# Mutating a nanobody against a Bacillales DUF1871 protein

The surface this nanobody covers on its target, a DUF1871 domain-containing protein from Bacillales, is mostly helical. It combines hydrophobic and polar side chains from near both ends of the chain with a short adjoining loop. Every structure and every effect on binding described here is a computed prediction, not a measurement.

Target sequence: MEVQVMHMMMYQALDQWDPFRCGEGNYDTEIADAIHAVHDLDSPDKLARKIQGIYEFSFESIIPLEQCKKMAETLLVIKNSGSCTI

Starting nanobody: EVQLLESGGGEVQPGGSLRLSCAASGFTSGSPPSSWYRQAPGKQREWVSTIINDGRTHYAESVKGRFTISRDNAKNTLYLQMSSLRAEDTAVYYCARIGIDPSSPENTPLGFYWGQGTLVTVKP

Numbering is sequential along each chain, not by an antibody scheme, and all mutations are in the binder. At the start, the binder's CDR2 and framework lie against the target's N-terminal region, while CDR3 reaches both ends of the chain and the loop. Each design is built on the incumbent, the best design so far, and compared with it.

## Design 1: p.Ser35Val/p.Asn107Glu

How would p.Ser35Val/p.Asn107Glu change the binder's engagement with the target?

Result: Predicted engagement is about the same, and the start remains the incumbent. In CDR1, Val35 rests against target Met9, which serine only grazes. In CDR3, Glu107 trades a backbone hydrogen bond to target Trp17 for a salt bridge with target Arg21. The gains and the loss may cancel.

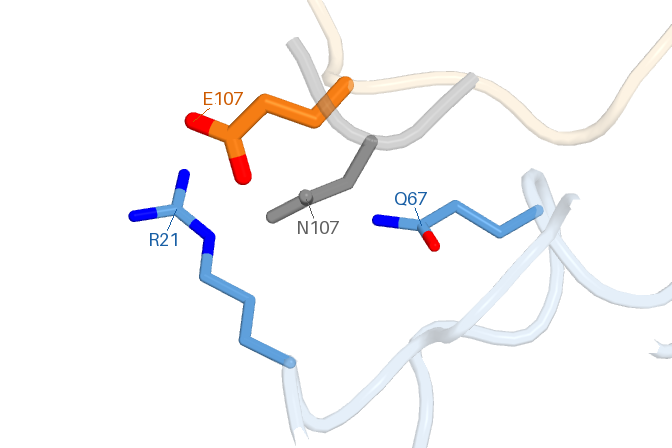
The p.Asn107Glu site, with the old side chain gray, the new one orange, and target Arg21 and Gln67 blue. Each close-up shows one of several predicted models, with close polar atoms joined by dashes; the discussion ignores those that don't recur across predictions.

## Design 2: p.Ile52Leu/p.Thr108Ser

Would leaving p.Ile52Leu/p.Thr108Ser off the panel mean missing a better binder?

Result: Yes, it is predicted to bind better and becomes the incumbent. In CDR2, Ile52 only brushes target Met8, whereas Leu52 settles against Met8 and Gln12, perhaps because leucine branches farther from the backbone. Binder Asn53 gains a backbone hydrogen bond to target Gln12, though binder His58 leaves Met8. CDR3 position 108 shifts a faint contact from target Lys70 to Trp17. Neither mutation is tested alone.

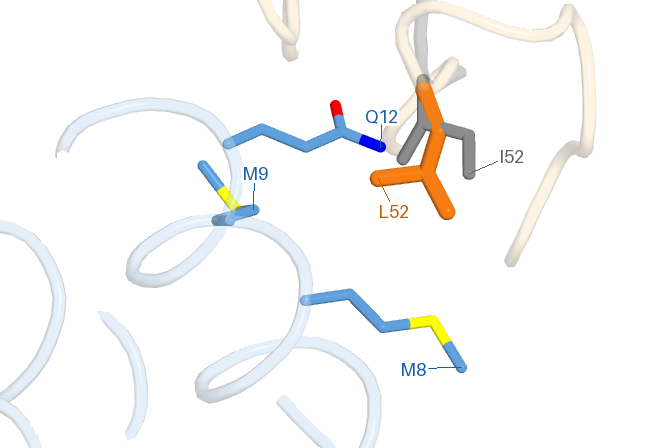
The p.Ile52Leu site beside target Met8, Met9 and Gln12.

## Design 3: p.Ser31Asn/p.Glu106Pro/p.Asn107Gly

Which direction does affinity move with p.Ser31Asn/p.Glu106Pro/p.Asn107Gly?

Result: Upward, by prediction, and all three carry forward. Gly107 makes a backbone hydrogen bond to target Trp17, which the incumbent's Asn107 only skims. Pro106 lightly touches target Arg21 as well as Gln67, and Asn31 in CDR1 just reaches target Gln16. Rigid proline beside flexible glycine may help CDR3 turn against the target's loop.

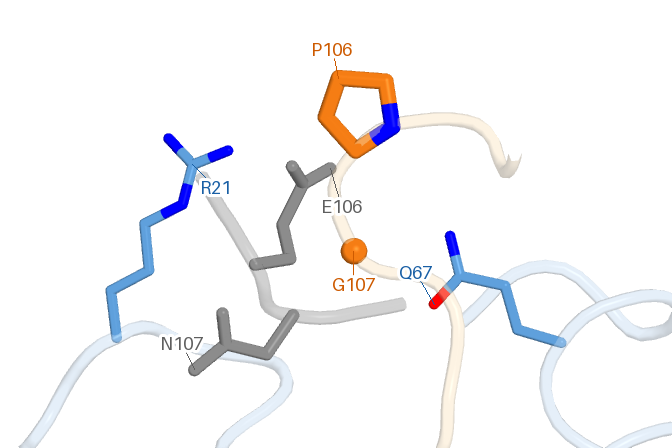
The p.Glu106Pro/p.Asn107Gly sites near target Arg21 and Gln67, with the old binder laid onto the new pose.

## Design 4: p.Ile98Arg

My budget covers only variants that improve binding. Does p.Ile98Arg qualify?

Result: It doesn't; predicted binding falls sharply. Ile98 in CDR3 sits against target Ala13 and Ile78, and with arginine the binder cannot be placed reliably. A long, charged side chain probably fits poorly in this hydrophobic spot.

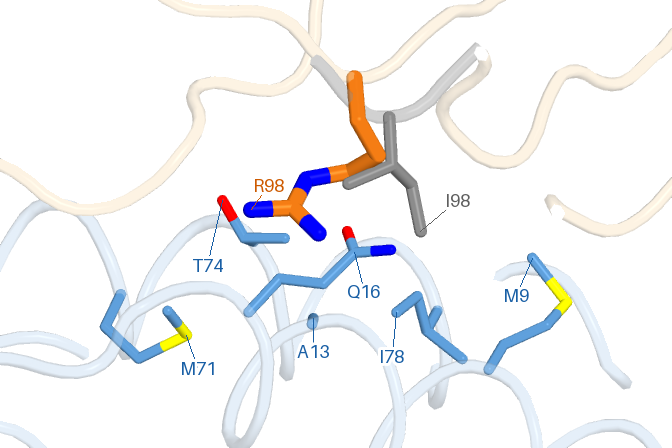
The p.Ile98Arg site among target Met9, Ala13, Thr74 and Ile78.

## Design 5: p.Gly111Asp

Can you tell me whether binding gets worse or better with p.Gly111Asp?

Result: Most likely neither, as modelled, so the incumbent stays. Gly111 in CDR3 hardly meets target Lys70 and Thr74. Aspartate leans on Lys70 and forms a salt bridge with it, while binder Leu110 gains contact with target Trp17. The cost of stripping water from the charges may offset their attraction.

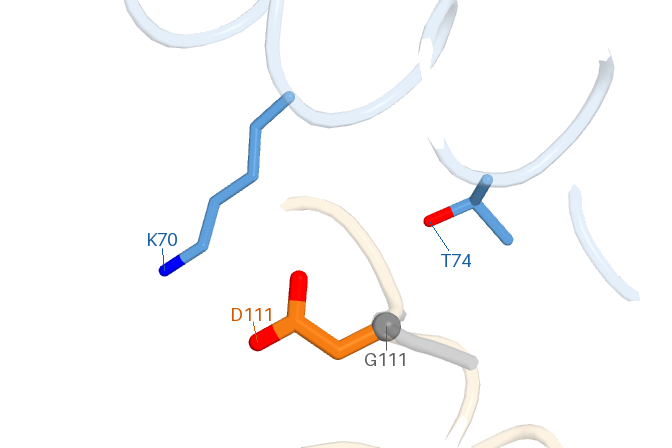
The p.Gly111Asp site with target Lys70 and Thr74.

## Design 6: p.Thr50Ile

What would p.Thr50Ile do to engagement with the target?

Result: It weakens predicted engagement and is set aside. Thr50 in CDR2 contacts target Val5 and Met9, but isoleucine keeps only Met9, and binder Ile98 loses target Ile78. The bulkier side chain may nudge the binder out of position.

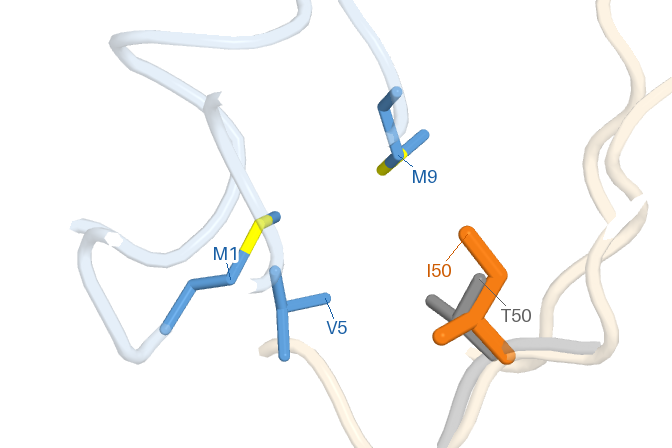
The p.Thr50Ile site with target Met1, Val5 and Met9.

## Design 7: p.Gly107Gln/p.Phe112Gln/p.Tyr113Glu

If I skip p.Gly107Gln/p.Phe112Gln/p.Tyr113Glu, do I miss a better binder?

Result: No, drop it; predicted binding declines steeply. Gln107 adds hydrogen bonds to the backbone of target Asp18 and Pro19. However, Gln112 gives up phenylalanine's packing against target Val77 and Ile78 for a backbone hydrogen bond to Thr74, and Glu113 loses a faint touch on target Lys70. Elsewhere, contacts with target Met1, Val5 and Ile78 go as others with Met8 and Trp17 appear. The new polar bonds seem not to repay the lost hydrophobic packing.

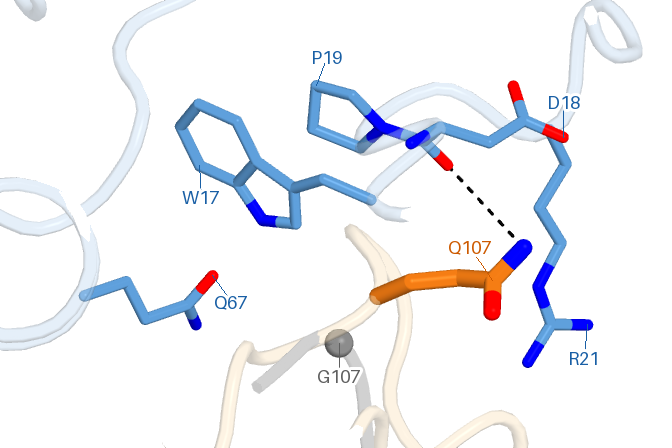
The p.Gly107Gln site with target Trp17, Asp18, Pro19 and Arg21.

## Design 8: p.Thr50Ile/p.His58Tyr/p.Phe112Ile

Which way does affinity go with p.Thr50Ile/p.His58Tyr/p.Phe112Ile?

Result: Far downward, by prediction. Ile50 again loses target Val5, while Tyr58 in CDR2 keeps histidine's partners, target Val5 and Met8. Ile112 holds target Val77 but exchanges Ile78 for Thr74, and binder Asn53 loses its backbone bond to target Gln12. Since p.Thr50Ile alone costs less, the other mutations probably add to the damage.

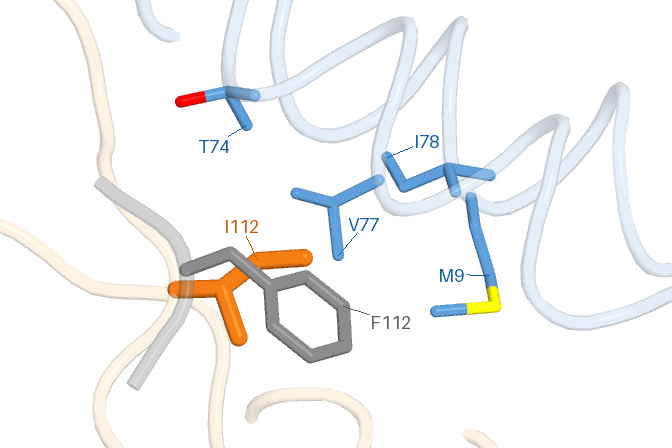
The p.Phe112Ile site with target Thr74, Val77 and Ile78.

## Design 9: p.Thr50Met/p.Ile98Phe/p.Pro109Trp

I can fund only improved binders. Does p.Thr50Met/p.Ile98Phe/p.Pro109Trp count?

Result: It doesn't; computed binding drops a long way, with no trustworthy pose. All three mutations enlarge residues that are already packed, including Pro109, which nestles among target Trp17, Gln67, Lys70 and Met71. Crowding is plausible, though no single mutation can be blamed.

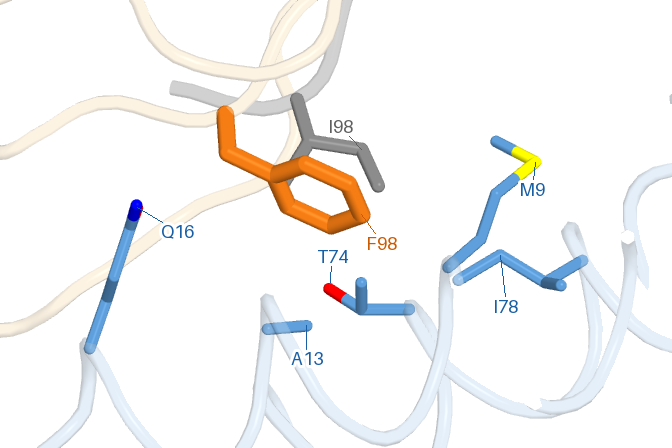
The p.Ile98Phe site with target Met9, Ala13 and Ile78.

## Design 10: p.Pro102Ala

Is binding worse or better with p.Pro102Ala?

Result: Much better, according to the prediction, and this becomes the incumbent. Neither proline nor alanine at this CDR3 position makes steady contact with the target, so direct contacts do not explain the gain. Elsewhere, binder Leu110 picks up target Ala13 and Trp17, while binder Tyr37 loses target Met1. Removing proline's backbone constraint may let CDR3 settle more closely.

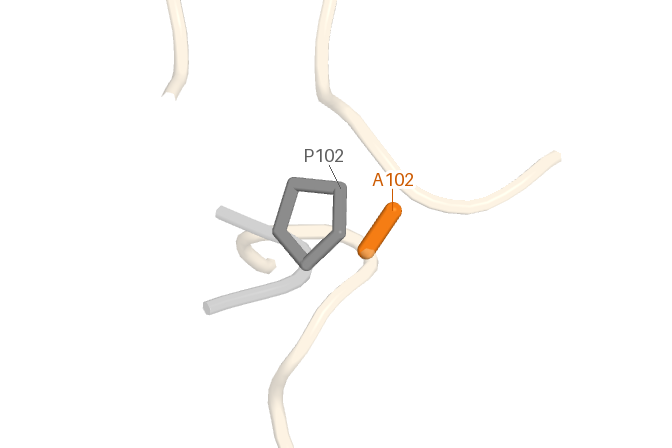
The p.Pro102Ala site, with no target residue near enough to draw.

## Design 11: p.Ser108Leu/p.Pro109Asp/p.Tyr113Glu

How does engagement respond to p.Ser108Leu/p.Pro109Asp/p.Tyr113Glu?

Result: Modelled engagement weakens greatly. Leu108 gains a backbone hydrogen bond to target Trp17 and packing against Pro19 and Gln67, but Asp109 keeps only glancing contact with target Gln67 and Lys70, and Glu113 has no steady partner. Binder Gly107 and Leu110 also lose their backbone bonds to the target. A charge in proline's largely nonpolar niche is a likely contributor.

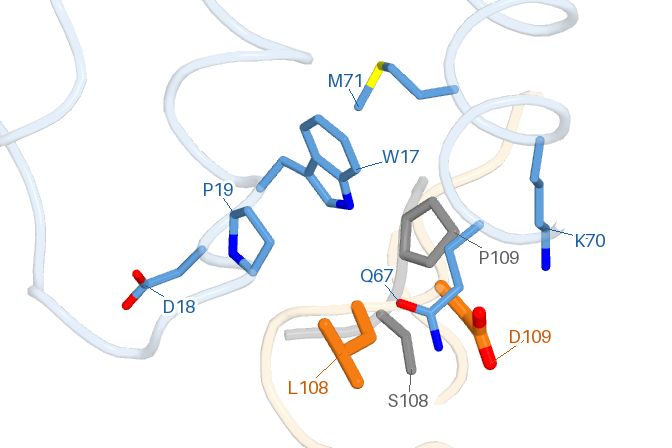
The p.Ser108Leu/p.Pro109Asp sites with target Trp17, Pro19, Gln67, Lys70 and Met71.

## Design 12: p.Ile98Arg/p.Leu110Ile

Would omitting p.Ile98Arg/p.Leu110Ile cost me a better binder?

Result: No; predicted binding is far weaker, and no dependable pose emerges. In the incumbent, Ile98 lies against target Met9 and Ile78, and Leu110 against target Ala13, Gln16, Trp17 and Met71. Arg98 alone has a similar effect in design 4, so this says little about Ile110.

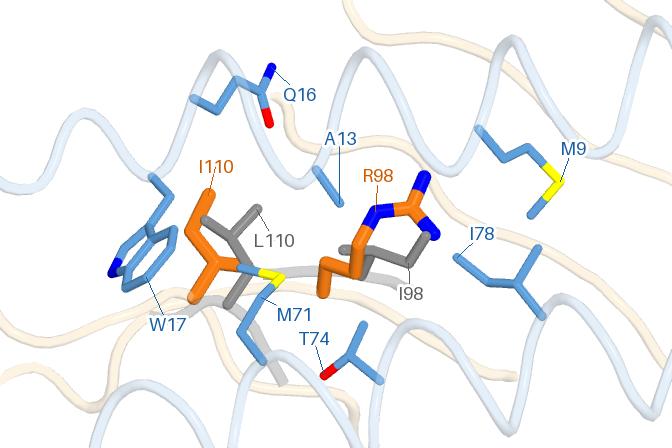
The p.Ile98Arg/p.Leu110Ile sites with target Met9, Ala13, Trp17, Met71 and Ile78.

## Design 13: p.Leu52Ile/p.Ser108Thr/p.Leu110Pro

Where does affinity move with p.Leu52Ile/p.Ser108Thr/p.Leu110Pro?

Result: Predicted affinity stays roughly put, as does the incumbent. Pro110 preserves leucine's packing partners and its backbone bond to target Thr74. Ile52 loosens on target Met8 and Gln12, and Thr108 remains peripheral. New contacts from binder His58 to target Met8, and from binder Ile98 and Ile100 to target Gln16, may compensate.

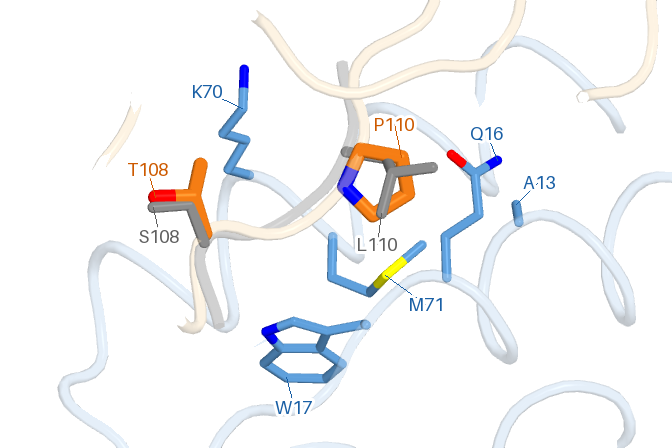
The p.Ser108Thr/p.Leu110Pro sites with target Ala13, Gln16, Trp17, Lys70 and Met71.

## Design 14: p.Gly107Gln/p.Leu110Val

With money only for stronger binders, should I include p.Gly107Gln/p.Leu110Val?

Result: No; binding is expected to go down. Val110 retains leucine's contacts. Gln107 keeps the bond to target Trp17 and reaches Pro19 and Arg21, but binder Pro106 loses its packing against that arginine. Glutamine may be displacing a useful neighbour, although the smaller valine could also matter.

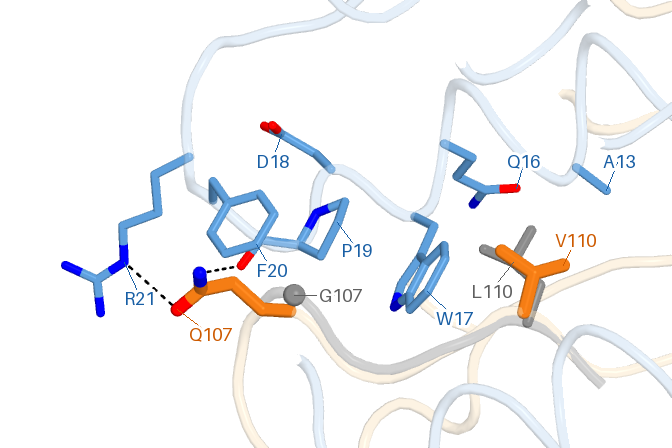
The p.Gly107Gln/p.Leu110Val sites with target Ala13, Trp17, Pro19 and Arg21.

## Design 15: p.Arg56Lys/p.Pro106Glu/p.Gly107Glu

Could you say whether p.Arg56Lys/p.Pro106Glu/p.Gly107Glu makes binding worse or better?

Result: Much worse, as computed. Glu106 only grazes target Arg21, where proline packs, and Glu107 loses the backbone bond to target Trp17. Neither glutamate forms a salt bridge with the arginine. In CDR2, Lys56 gives up light contacts with target Met8 and Gln12. Losing the proline-glycine pair probably reshapes CDR3.

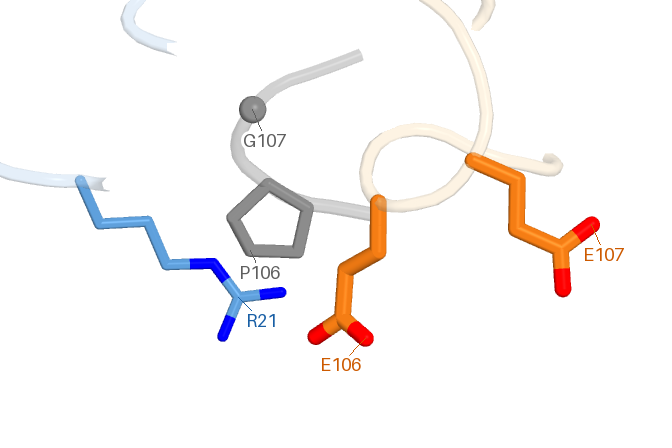
The p.Pro106Glu/p.Gly107Glu sites near target Arg21, with the old binder laid onto the new pose.

## Design 16: p.Thr50Ile/p.Ser108Lys

How would p.Thr50Ile/p.Ser108Lys alter engagement?

Result: It severely weakens predicted engagement, leaving the binder's placement uncertain. The incumbent's Thr50 rests on target Val5 and Met9, while Ser108 just brushes target Trp17. Ile50 is unfavorable alone and a long, charged Lys108 may compound it, but there are no reliable contacts to show how.

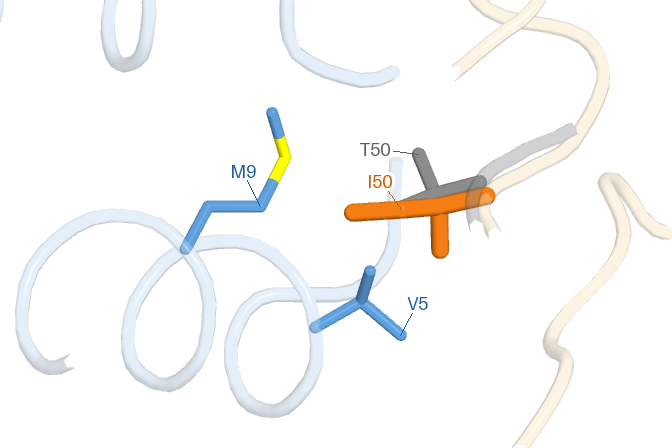
The p.Thr50Ile site with target Val5 and Met9.

## Design 17: p.Gly107Asn

Would a panel without p.Gly107Asn be missing a better binder?

Result: No; predicted binding declines, and the incumbent stays. Asn107 keeps the backbone bond to target Trp17 and adds a hydrogen bond and packing with target Arg21, while binder Pro106 loses its hold on that arginine. This echoes design 14 and suggests that a side chain here disturbs the fit that glycine allows.

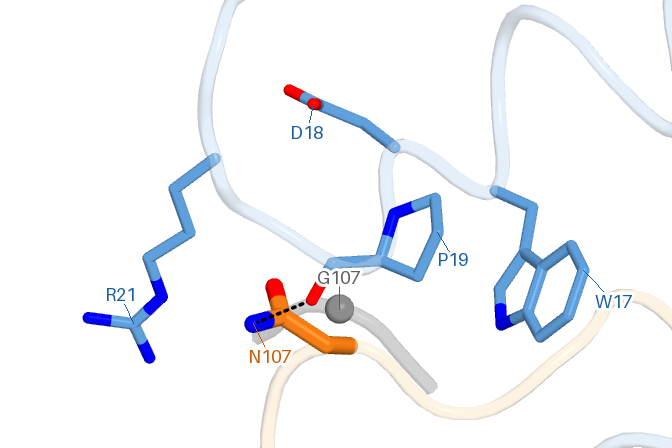
The p.Gly107Asn site with target Trp17, Asp18, Pro19 and Arg21.

## Which design ranks highest overall?

Design 10 does, with far better predicted binding than the start. It carries p.Ser31Asn/p.Ile52Leu/p.Pro102Ala/p.Glu106Pro/p.Asn107Gly/p.Thr108Ser, and its interface is modelled with confidence.

Final nanobody: EVQLLESGGGEVQPGGSLRLSCAASGFTSGNPPSSWYRQAPGKQREWVSTILNDGRTHYAESVKGRFTISRDNAKNTLYLQMSSLRAEDTAVYYCARIGIDASSPPGSPLGFYWGQGTLVTVKP

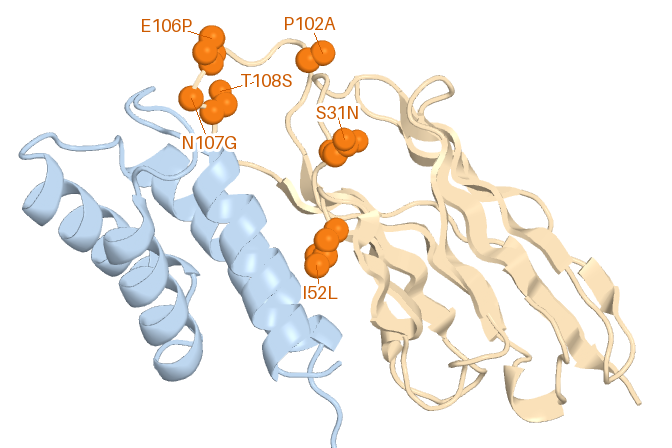
The final complex, with the target pale blue, the binder pale orange, and side chains that differ from the start as orange spheres.

## What does this target want from a binder?

The predictions favor closely fitted nonpolar side chains in CDR3: Ile98 against target Met9 and Ile78, Pro109 and Leu110 around target Trp17 and Met71, and Phe112 over target Thr74, Val77 and Ile78. Proline also appears tolerated at binder position 110. Loop shape seems to matter as well, with alanine preferred to proline at 102, Pro106 meeting target Arg21, and Gly107 making a backbone bond to target Trp17.

In CDR2, they favor a compact Thr50 on target Val5 and Met9, with Leu52 packing and Asn53 hydrogen bonding at target Gln12. The binder's framework adds aromatic contacts, Trp47 on target Met1 and Tyr37 and Trp114 on target Ser81.

They argue against arginine at binder position 98, isoleucine at 50 and replacing Gly107. Combinations that put a charge at 109, remove the ring at 112 or enlarge several packed residues also fare badly. Extra salt bridges and hydrogen bonds around target Arg21 and Lys70 bring no predicted gain in these designs, so preserving the hydrophobic fit and the shape of CDR3 comes first.